# Side-chain changes in a minibinder against a putative nitroreductase

The starting design was a 90-residue minibinder that rested its second and third helices, and the loop between them, against a putative NAD(P)H nitroreductase from Actinomycetota. All structures and outcomes here are model predictions, not experimental results.

Target sequence, possibly a single domain: MKFDELRELVRARRTDMMVDKDRALEDGVIEQLCDLAMWAPNHKLTFPWMFAAVSGNARERLSNCVADAMARDGDKPEKVAKARTKFQRAPVILIVGTEPGDTQLRTQENRDAVSAGIQNILLGATSLGLASFWSSCPKGANDDVANFCNFKPNTHITAMIYLGHPQRQAPPIERPPATIKIITD

Starting binder sequence: GKNERIIKALLKIYDKLMKLKKKFRKKRKGVTDPKKLRKLQSKFSDKVYELLEEAEDVMHDNGQGPPKEVDDVFEKVYQASIKINIEINA

Computed backbone of the complex, before any changes:
Amino acid sequence: MKFDELRELVRARRTDMMVDKDRALEDGVIEQLCDLAMWAPNHKLTFPWMFAAVSGNARERLSNCVADAMARDGDKPEKVAKARTKFQRAPVILIVGTEPGDTQLRTQENRDAVSAGIQNILLGATSLGLASFWSSCPKGANDDVANFCNFKPNTHITAMIYLGHPQRQAPPIERPPATIKIITD
Amino acid sequence: GKNERIIKALLKIYDKLMKLKKKFRKKRKGVTDPKKLRKLQSKFSDKVYELLEEAEDVMHDNGQGPPKEVDDVFEKVYQASIKINIEINA
């Protein structure tokens, strides 16, 4: 792949939730995307990634799991109500968890590696013509979602990724130029 | 009709974004302390993001893939939110 092609891919990736919720992804797509995440750099080679793909009727159960946790945490009723249908807006929600390290520094480095892996997933999705949206797990729902996914204890939910075939062609978003300090002395 | 109601809601969000931009510019003036500036930037970036979330919710609450006229207004809101955040965090 030439640099110009990579640049075009990187620039084309955009946060976009307007997907066909009724169109399943092709077999093997989730596996291909998660495989790309595994090639992210990972200090100490801890392999801290965990993945769960939530589709079909399980999306409603996930929505209720998150909404119930938000209600317990005292979120506004209208936010709780929206959460009960939010994860049904895409055919697949890809949940990405991070194992903690044995120190705060190792835990941060594990999250850095998983975040780099998630960017690989998003670029892969764009290369396949899919739209993606990296959403956060609501603060009070982390353990509920980890348990829903049957992840290991103390797993951090780093991403809840909406994936689907786009229903619009979202134009690129311009970014400010990078500020680079050149240090030669 | 339905599309007109969606467009009206999106344009109200656009107006709120423009008001937020003006408010940031006013409060930004004279702020020299880096810690206070970072807090101001974070506060306003959060507010811009909340308005964008409202716009996204309007699109999803009203059905499947949007007609072009609705999508064009949504994109106007989206692009405005990005430009405002670039200014906020400059």
């Amino acid at each position: 792949m030439k640099f110009d092609e990579l640049r075009e891919l990187v620039r084309a990736r955009r946060t976009d939730m307007m997907v066909d919720k009724d169109r399943a992804l092709e077999d093997g797509v989730i596996e291909q995307l998660c495989d790309l995440a595994m090639w992210a750099p990972n200090h100490k080679l801890t392999f801290p990634w965990m993945f769960a793909a939530v589709s079909g009727n399980a999306r409603e159960r996930l929505s209720n799991c998150v909404a119930d946790a938000m209600a317990r945490d005292g979120d506004k009723p209208e936010k709780v109500a929206k959460a009960r249908t939010k994860f049904q807006r895409a055919p697949v929600i890809l949940i990405v968890g991070t194992e903690p390290g044995d120190t705060q520094l190792r835990t941060q480095e594990n999250r850095d590696a998983v975040s780099a892996g998630i960017q690989n997933i998003l670029l892969g999705a764009t290369s396949l013509g899919l739209a993606s949206f990296w959403s956060s797990c609501p603060k009070g729902a982390n353990d509920d979602v980890a348990n829903f996914c049957n992840f290991k204890p103390n797993t951090h939910i780093t991403a809840m990724i909406y994936l689907g075939h786009p229903q619009r062609q979202a134009p690129p978003i311009e970014r400010p130029p990078a500020t680079i300090k050149i240090i030669t002395d | 009709g339905k599309n007109e109601r969606i467009i009206k809601a999106l344009l109200k969000i656009y107006d709120k974004l423009m008001k937020l931009k003006k408010k940031f510019r006013k409060k930004r003036k004279g702020v020299t302390d880096p810690k206070k500036l970072r807090k101001l930037q974070s506060k306003f970036s959060d507010k811009v993001y909340e308005l964008l979330e409202e716009a996204e919710d309007v699109m999803h609450d009203n059905g499947q893939g949007p007609p072009k006229e609705v999508d064009d207004v949504f994109e106007k809101v989206y692009q405005a939110s990005i430009k405002i955040n670039i200014e906020i965090n400059a």

The site consisted mostly of target loops. Binder residues M59, H60, P66 and F74 gathered around target M18, and H60 also hydrogen-bonded to the backbone of target M17. Salt bridges flanked this cluster: D57 and D61 on binder helix 2 engaged the target's K82/R89 patch, while D71 and E75 on helix 3 engaged its R14/R168 patch. Farther along, binder Y78, I82 and I86 lay against the target loop carrying I173 and P176.

Each step changed the baseline, meaning the best design so far.

## Step 1: F74D

With F74D in place, predicted binding fell. The binder's phenylalanine had packed against target M18 and R168, and the variant could not be placed with confidence. Aspartate might in principle pair with arginine, but it probably could not replace a broad nonpolar surface beside methionine. The change was dropped.

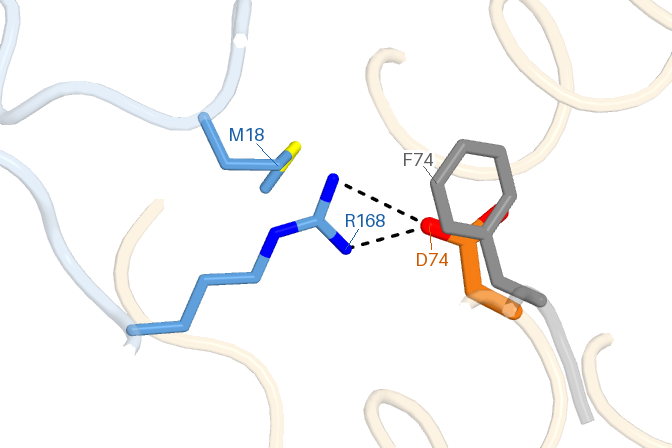
F74D beside target M18 and R168, with the old side chain in gray, the new one in orange and target residues in blue. Here and below, any dashes link polar atoms that lie close in one sampled model; the text follows the consensus of the predictions, so the two can differ.

## Step 2: D57E/I86Y

Predicted affinity for D57E/I86Y showed no real departure from the baseline. The longer E57 kept a salt bridge to target R89 but lost the one to K82, while Y86 touched target R175 as well as P176. Binder H60 lost its hydrogen bond to target M17 and its packing on M18. Gains and losses may have cancelled, and neither change was kept.

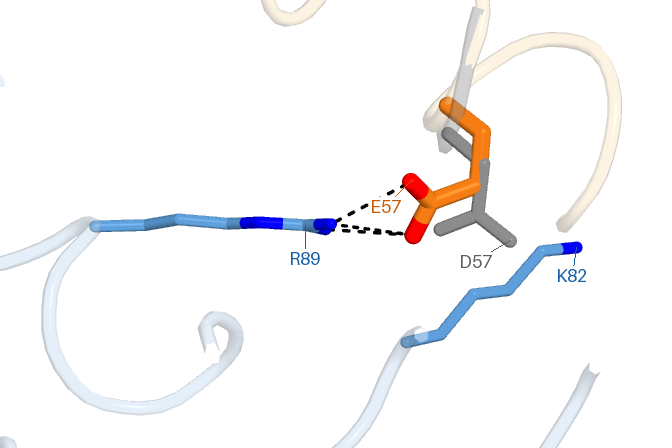
D57E with target K82 and R89.

## Step 3: D61G/Y78E

D61G/Y78E left the binder's modelled hold looser than the baseline's. D61 had formed a salt bridge with target R89, and Y78 had rested on target R14 and I173. No reliable pose emerged. Glycine can destabilize a helix, and glutamate is a poor partner for isoleucine, so either could have contributed. Both were discarded.

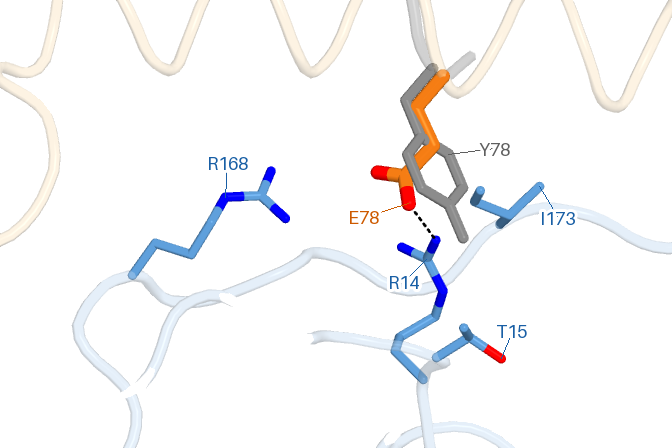
Y78E among target R14, T15, R168 and I173.

## Step 4: P66T/Y78E

For this binder, P66T/Y78E was predicted to hinder binding. The pair replaced the loop proline that touched target M18 and the tyrosine that lay on target R14 and I173. The variant's placement was too uncertain for contacts to explain the decline, and the baseline stood.

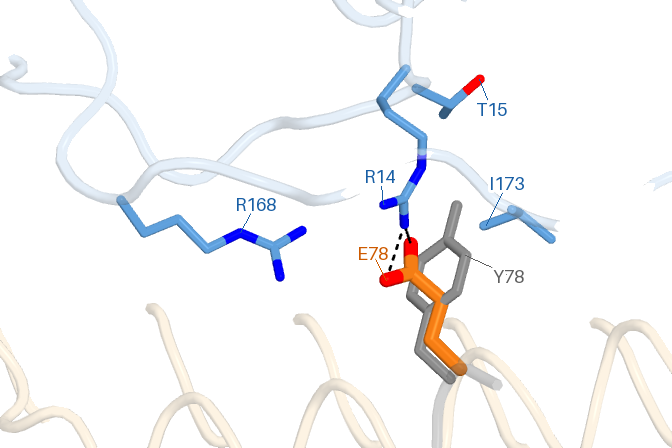
Y78E near target R14, T15, R168 and I173.

## Step 5: F74R

Computed binding fell with F74R in place, and no dependable pose was found. Where phenylalanine had covered target M18 and R168, arginine brought positive charge to an already basic surface. Since both charges had now fared poorly here, loss of the ring's packing seemed the likelier shared cause. F74 stayed.

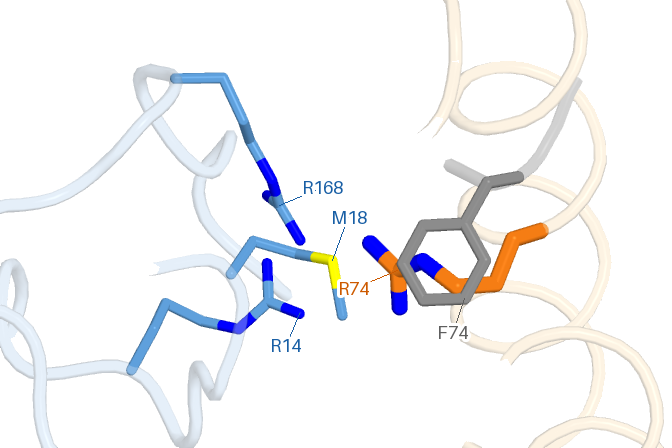
F74R with target R14, M18 and R168.

## Step 6: F74I/Y78E

Predicted affinity for F74I/Y78E declined from the baseline. Helix 3 lost both rings that had faced target M18, R168, R14 and I173, and the binding geometry became uncertain. Isoleucine may have been too short to replace phenylalanine, but Y78E had appeared in two other declines, so the effects could not be separated. Neither was retained.

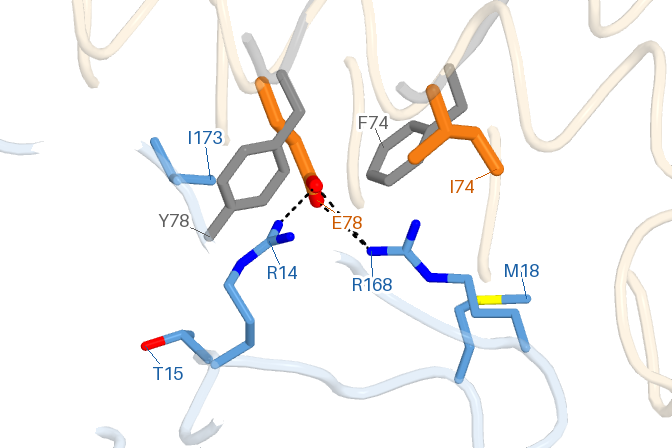
F74I and Y78E against target R14, T15, M18, R168 and I173.

## Step 7: P66H

P66H left the predicted hold on the target tighter. Proline had packed on target M18, whereas histidine made no lasting target contact, and binder D71 lost its salt bridge to target R168. However, binder Q64 gained hydrogen bonds to target D22 and the backbone of K21. The benefit was probably indirect, with removal of the rigid proline letting the loop settle differently. This variant became the baseline.

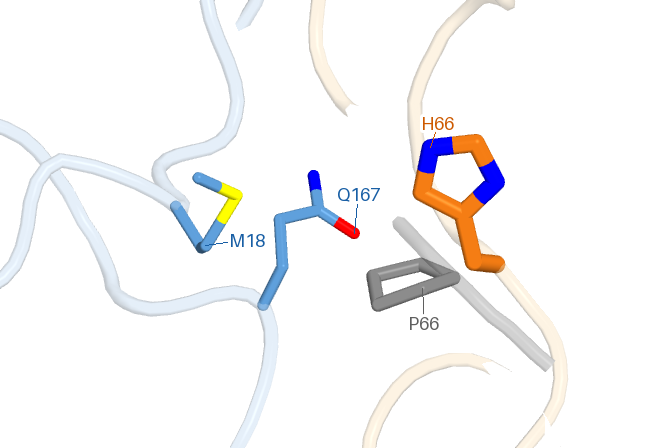
P66H near target M18 and Q167.

## Step 8: Y78S

Y78S was roughly binding-neutral in the prediction. Serine gave up the ring's packing on target R14 and I173 but hydrogen-bonded to R14, while binder Q79 took up contact with I173. The ring thus appeared dispensable when other contacts compensated. The baseline kept Y78.

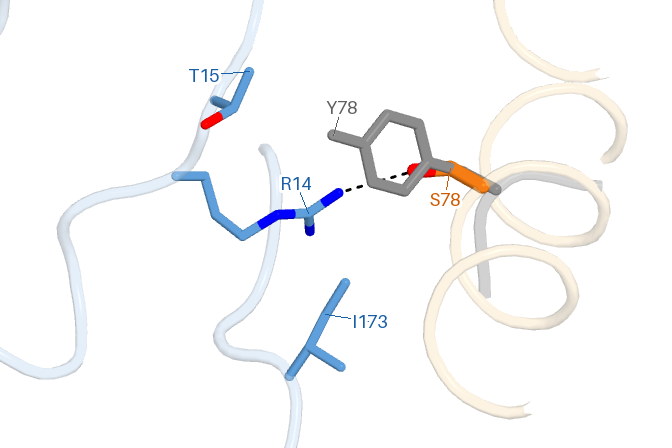
Y78S with target R14, T15 and I173.

## Step 9: H60N

With H60N in place, modelled binding dropped. Histidine had hydrogen-bonded to the target's M17 backbone and packed on M17, M18 and R89; asparagine kept only the R89 contact. The smaller side chain apparently filled this space too poorly, despite a salt bridge gained between binder D61 and target R89 and packing of binder I86 on target E174. H60 remained.

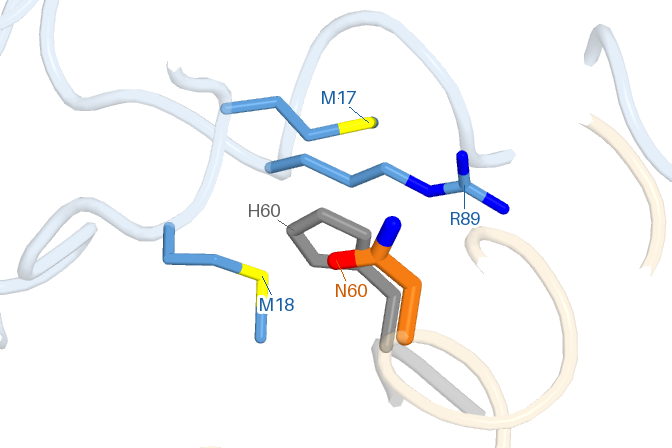
H60N beside target M17, M18 and R89.

## Step 10: D71F/F74Y

Predicted affinity for D71F/F74Y improved over the baseline. D71, by then without its salt bridge, had only leaned on target R168, whereas F71 spanned target M18, Q167 and R168. Y74 kept the M18 contact but released R168, and binder Q64 gained a hydrogen bond to target D20. A second ring from helix 3 against the methionine plausibly helped, although neither change was tested alone. Both were carried forward.

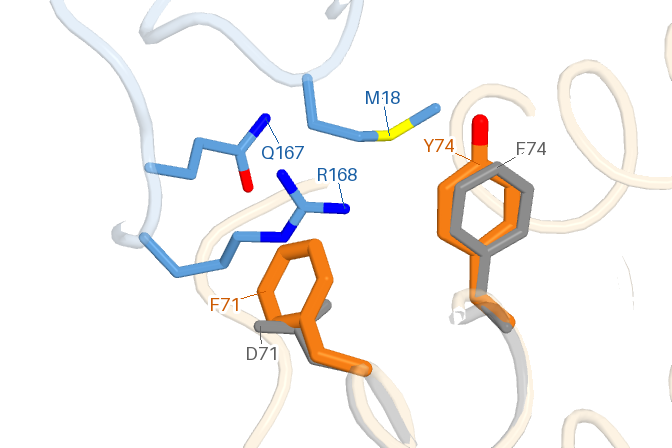
D71F and F74Y around target M18, Q167 and R168.

## Step 11: E53D/I82D/I86L

E53D/I82D/I86L tightened the computed hold relative to the baseline. D53 preserved a salt bridge to target K86, and D82 traded packing on target I173 for a salt bridge to R175. L86 only grazed target E174 to P176, where isoleucine had packed on P176, and binder Y78 lost contact with target I173. The new charge pair was a plausible source of the gain, though it was not isolated. All three changes entered the baseline.

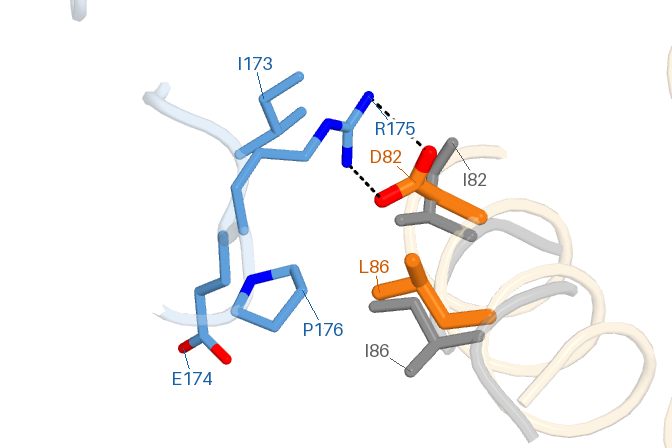
I82D and I86L along target I173, E174, R175 and P176.

## Step 12: D61S/F71Y

For this binder, D61S/F71Y was predicted to be about neutral. D61 had only brushed target R89, and serine made no stable contact. Y71 kept the phenylalanine's packing and added a hydrogen bond to target Q167. Elsewhere, binder Y74 regained target R168, but binder E56 left target M18 and binder Y78 lost a hydrogen bond to the target's T15 backbone. These shifts may have balanced, and the baseline was unchanged.

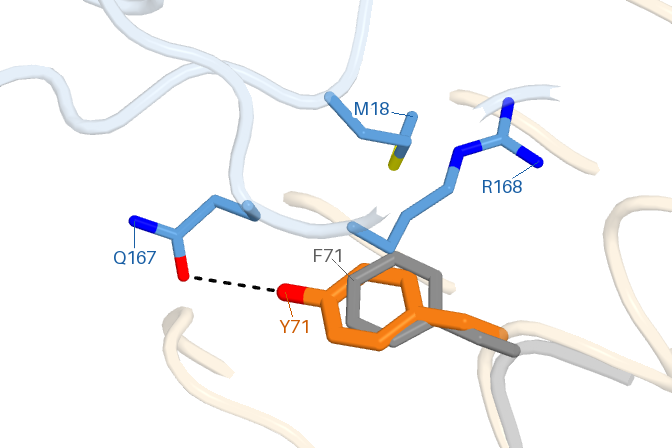
F71Y with target M18, Q167 and R168.

## Step 13: H60F

With H60F in place, predicted binding stayed about level. Phenylalanine could not make the hydrogen bond to the target's M17 backbone, but it packed on M17, M18 and R89, and binder Q64 added contact with target K21. Read alongside H60N, this suggested that a ring filling the space mattered more than the hydrogen bond. Histidine was kept.

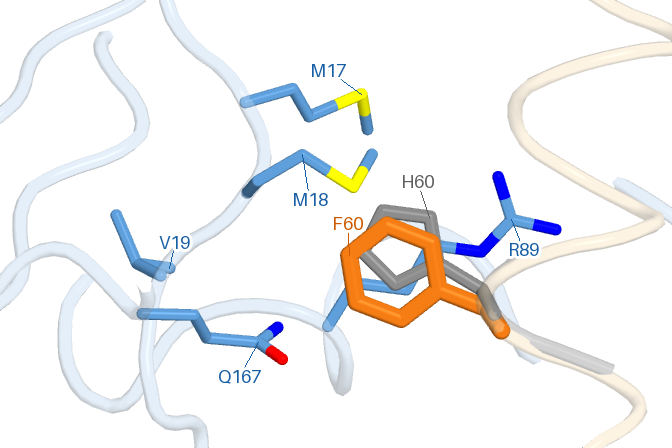
H60F among target M17, M18, V19, R89 and Q167.

## Step 14: F71L/D82N

Modelled affinity for F71L/D82N slipped below the baseline. Leucine reached target R168 but no longer M18 or Q167. N82 exchanged the salt bridge to target R175 for packing on I173 and a hydrogen bond to the E174 backbone. Binder Y78 and L86 gained contacts on that same loop, while binder E56 lost target M18. Thinner cover of the methionine, the missing charge or both could explain the decline. The pair was dropped.

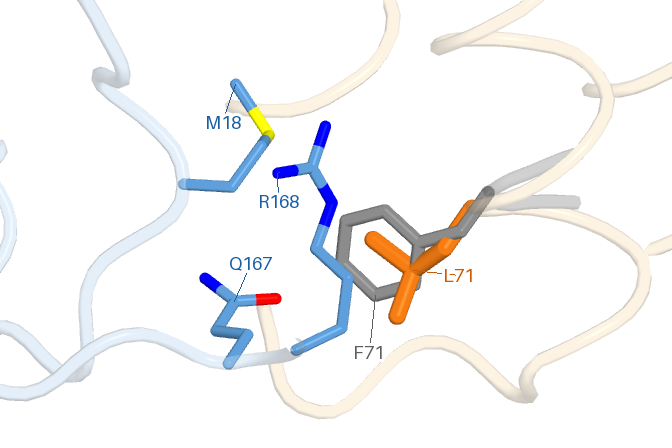
F71L near target M18, Q167 and R168.

## Step 15: D57K/F71D/L86M

D57K/F71D/L86M left the predicted hold far looser. K57 still touched target K82 but lost the salt bridges to K82 and R89, placing a positive charge beside both. D71 kept only target R168, and M86 remained as peripheral as leucine. Charge repulsion and loss of the ring probably outweighed new contacts from binder D53 to target K82 and binder Y74 to target R168. None of the changes was kept.

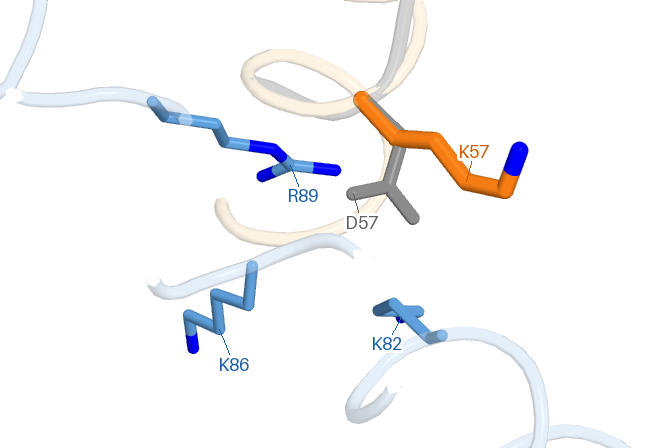
D57K facing target K82, K86 and R89.

## Step 16: D53L/Q79F

D53L/Q79F hindered binding in the model. L53 lost the salt bridge to target K86 and found no steady partner. F79 packed along target P171, P172 and I173 but gave up glutamine's hydrogen bond to the P172 backbone, and binder E56 came off target M18. The added nonpolar contact apparently did not repay these losses, so the baseline stood.

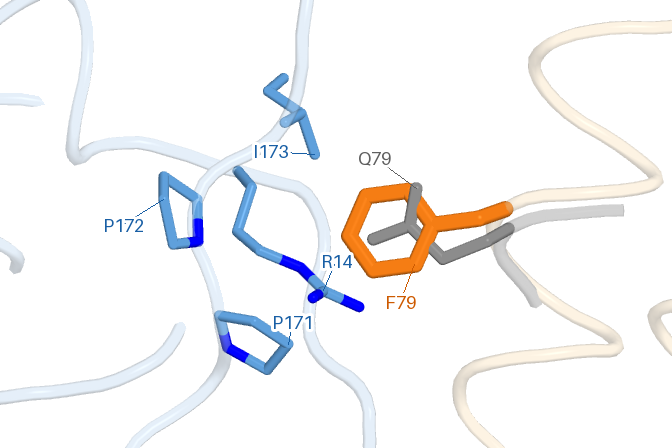
Q79F with target R14, P171, P172 and I173.

## Step 17: D57A/F71W

With D57A/F71W in place, computed binding fell. Alanine lost the salt bridges to target K82 and R89 and scarcely reached the latter, while tryptophan touched the same target residues as phenylalanine. This pointed toward the missing acid, although a cost from the bulkier ring could not be excluded. Both changes were set aside.

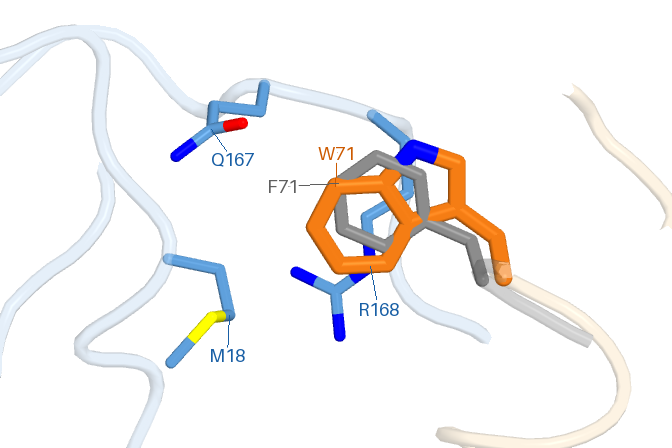
F71W against target M18, Q167 and R168.

## Step 18: E56M/Q64N/F71M

Predicted affinity for E56M/Q64N/F71M declined from the baseline. M56 stayed on target M18 and swapped M17 for F133, while binder H60 gained packing on target M17. N64 preserved the hydrogen bonds to target D20, K21 and D22. M71 kept target M18 and R168 but lost Q167. These modest shifts did not clearly explain the result, and the changes were not adopted.

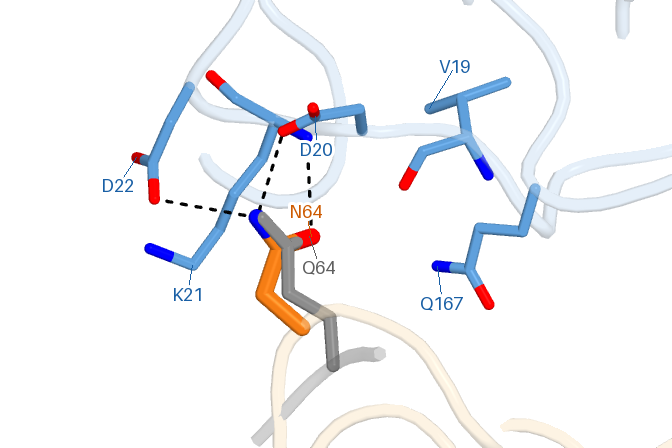
Q64N beside target V19, D20, K21, D22 and Q167.

## The resulting design and what the target favored

The best design carried E53D/P66H/D71F/F74Y/I82D/I86L. It was predicted to bind far better than the start, with a confidently modelled interface.

Final binder sequence: GKNERIIKALLKIYDKLMKLKKKFRKKRKGVTDPKKLRKLQSKFSDKVYELLDEAEDVMHDNGQGHPKEVFDVYEKVYQASDKINLEINA

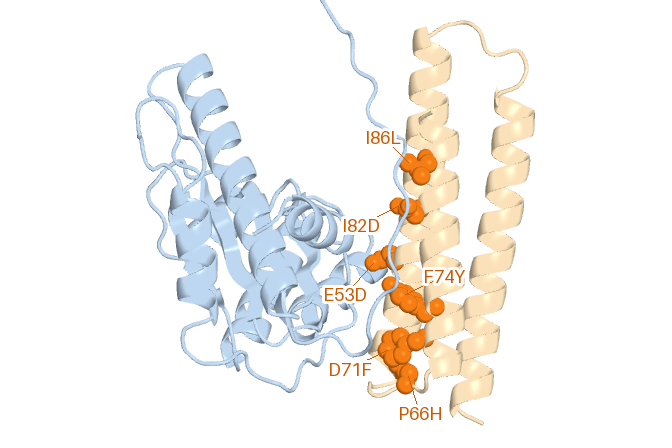
The whole final complex, with the target in pale blue, the binder in pale orange and side chains that differ from the start as orange spheres.

The predictions favored a ring-rich cluster around target M18, supported by binder E56 and M59: histidine or phenylalanine at binder position 60, and phenylalanine or tyrosine at 71 and 74. Around it, they favored binder acids opposite the target's basic residues, with D53 facing K86, D57 facing K82 and R89, E75 facing R14 and R168, and D82 facing R175.

Hydrogen bonds completed the modelled interface. Binder Q64 reached target D20 to D22 in a loop with histidine rather than proline at 66, while binder Y78 and Q79 held the target backbone at T15 and P172. Serine was tolerated at 78, and positions 61 and 86 appeared peripheral.

The predictions disfavored either charge at binder position 74 and asparagine at 60. On the weaker evidence of combined changes, they also argued against glutamate at 78, a nonaromatic residue at 71, removing the acids at 53, 57 or 82, and especially reversing the charge at 57 while losing the ring at 71.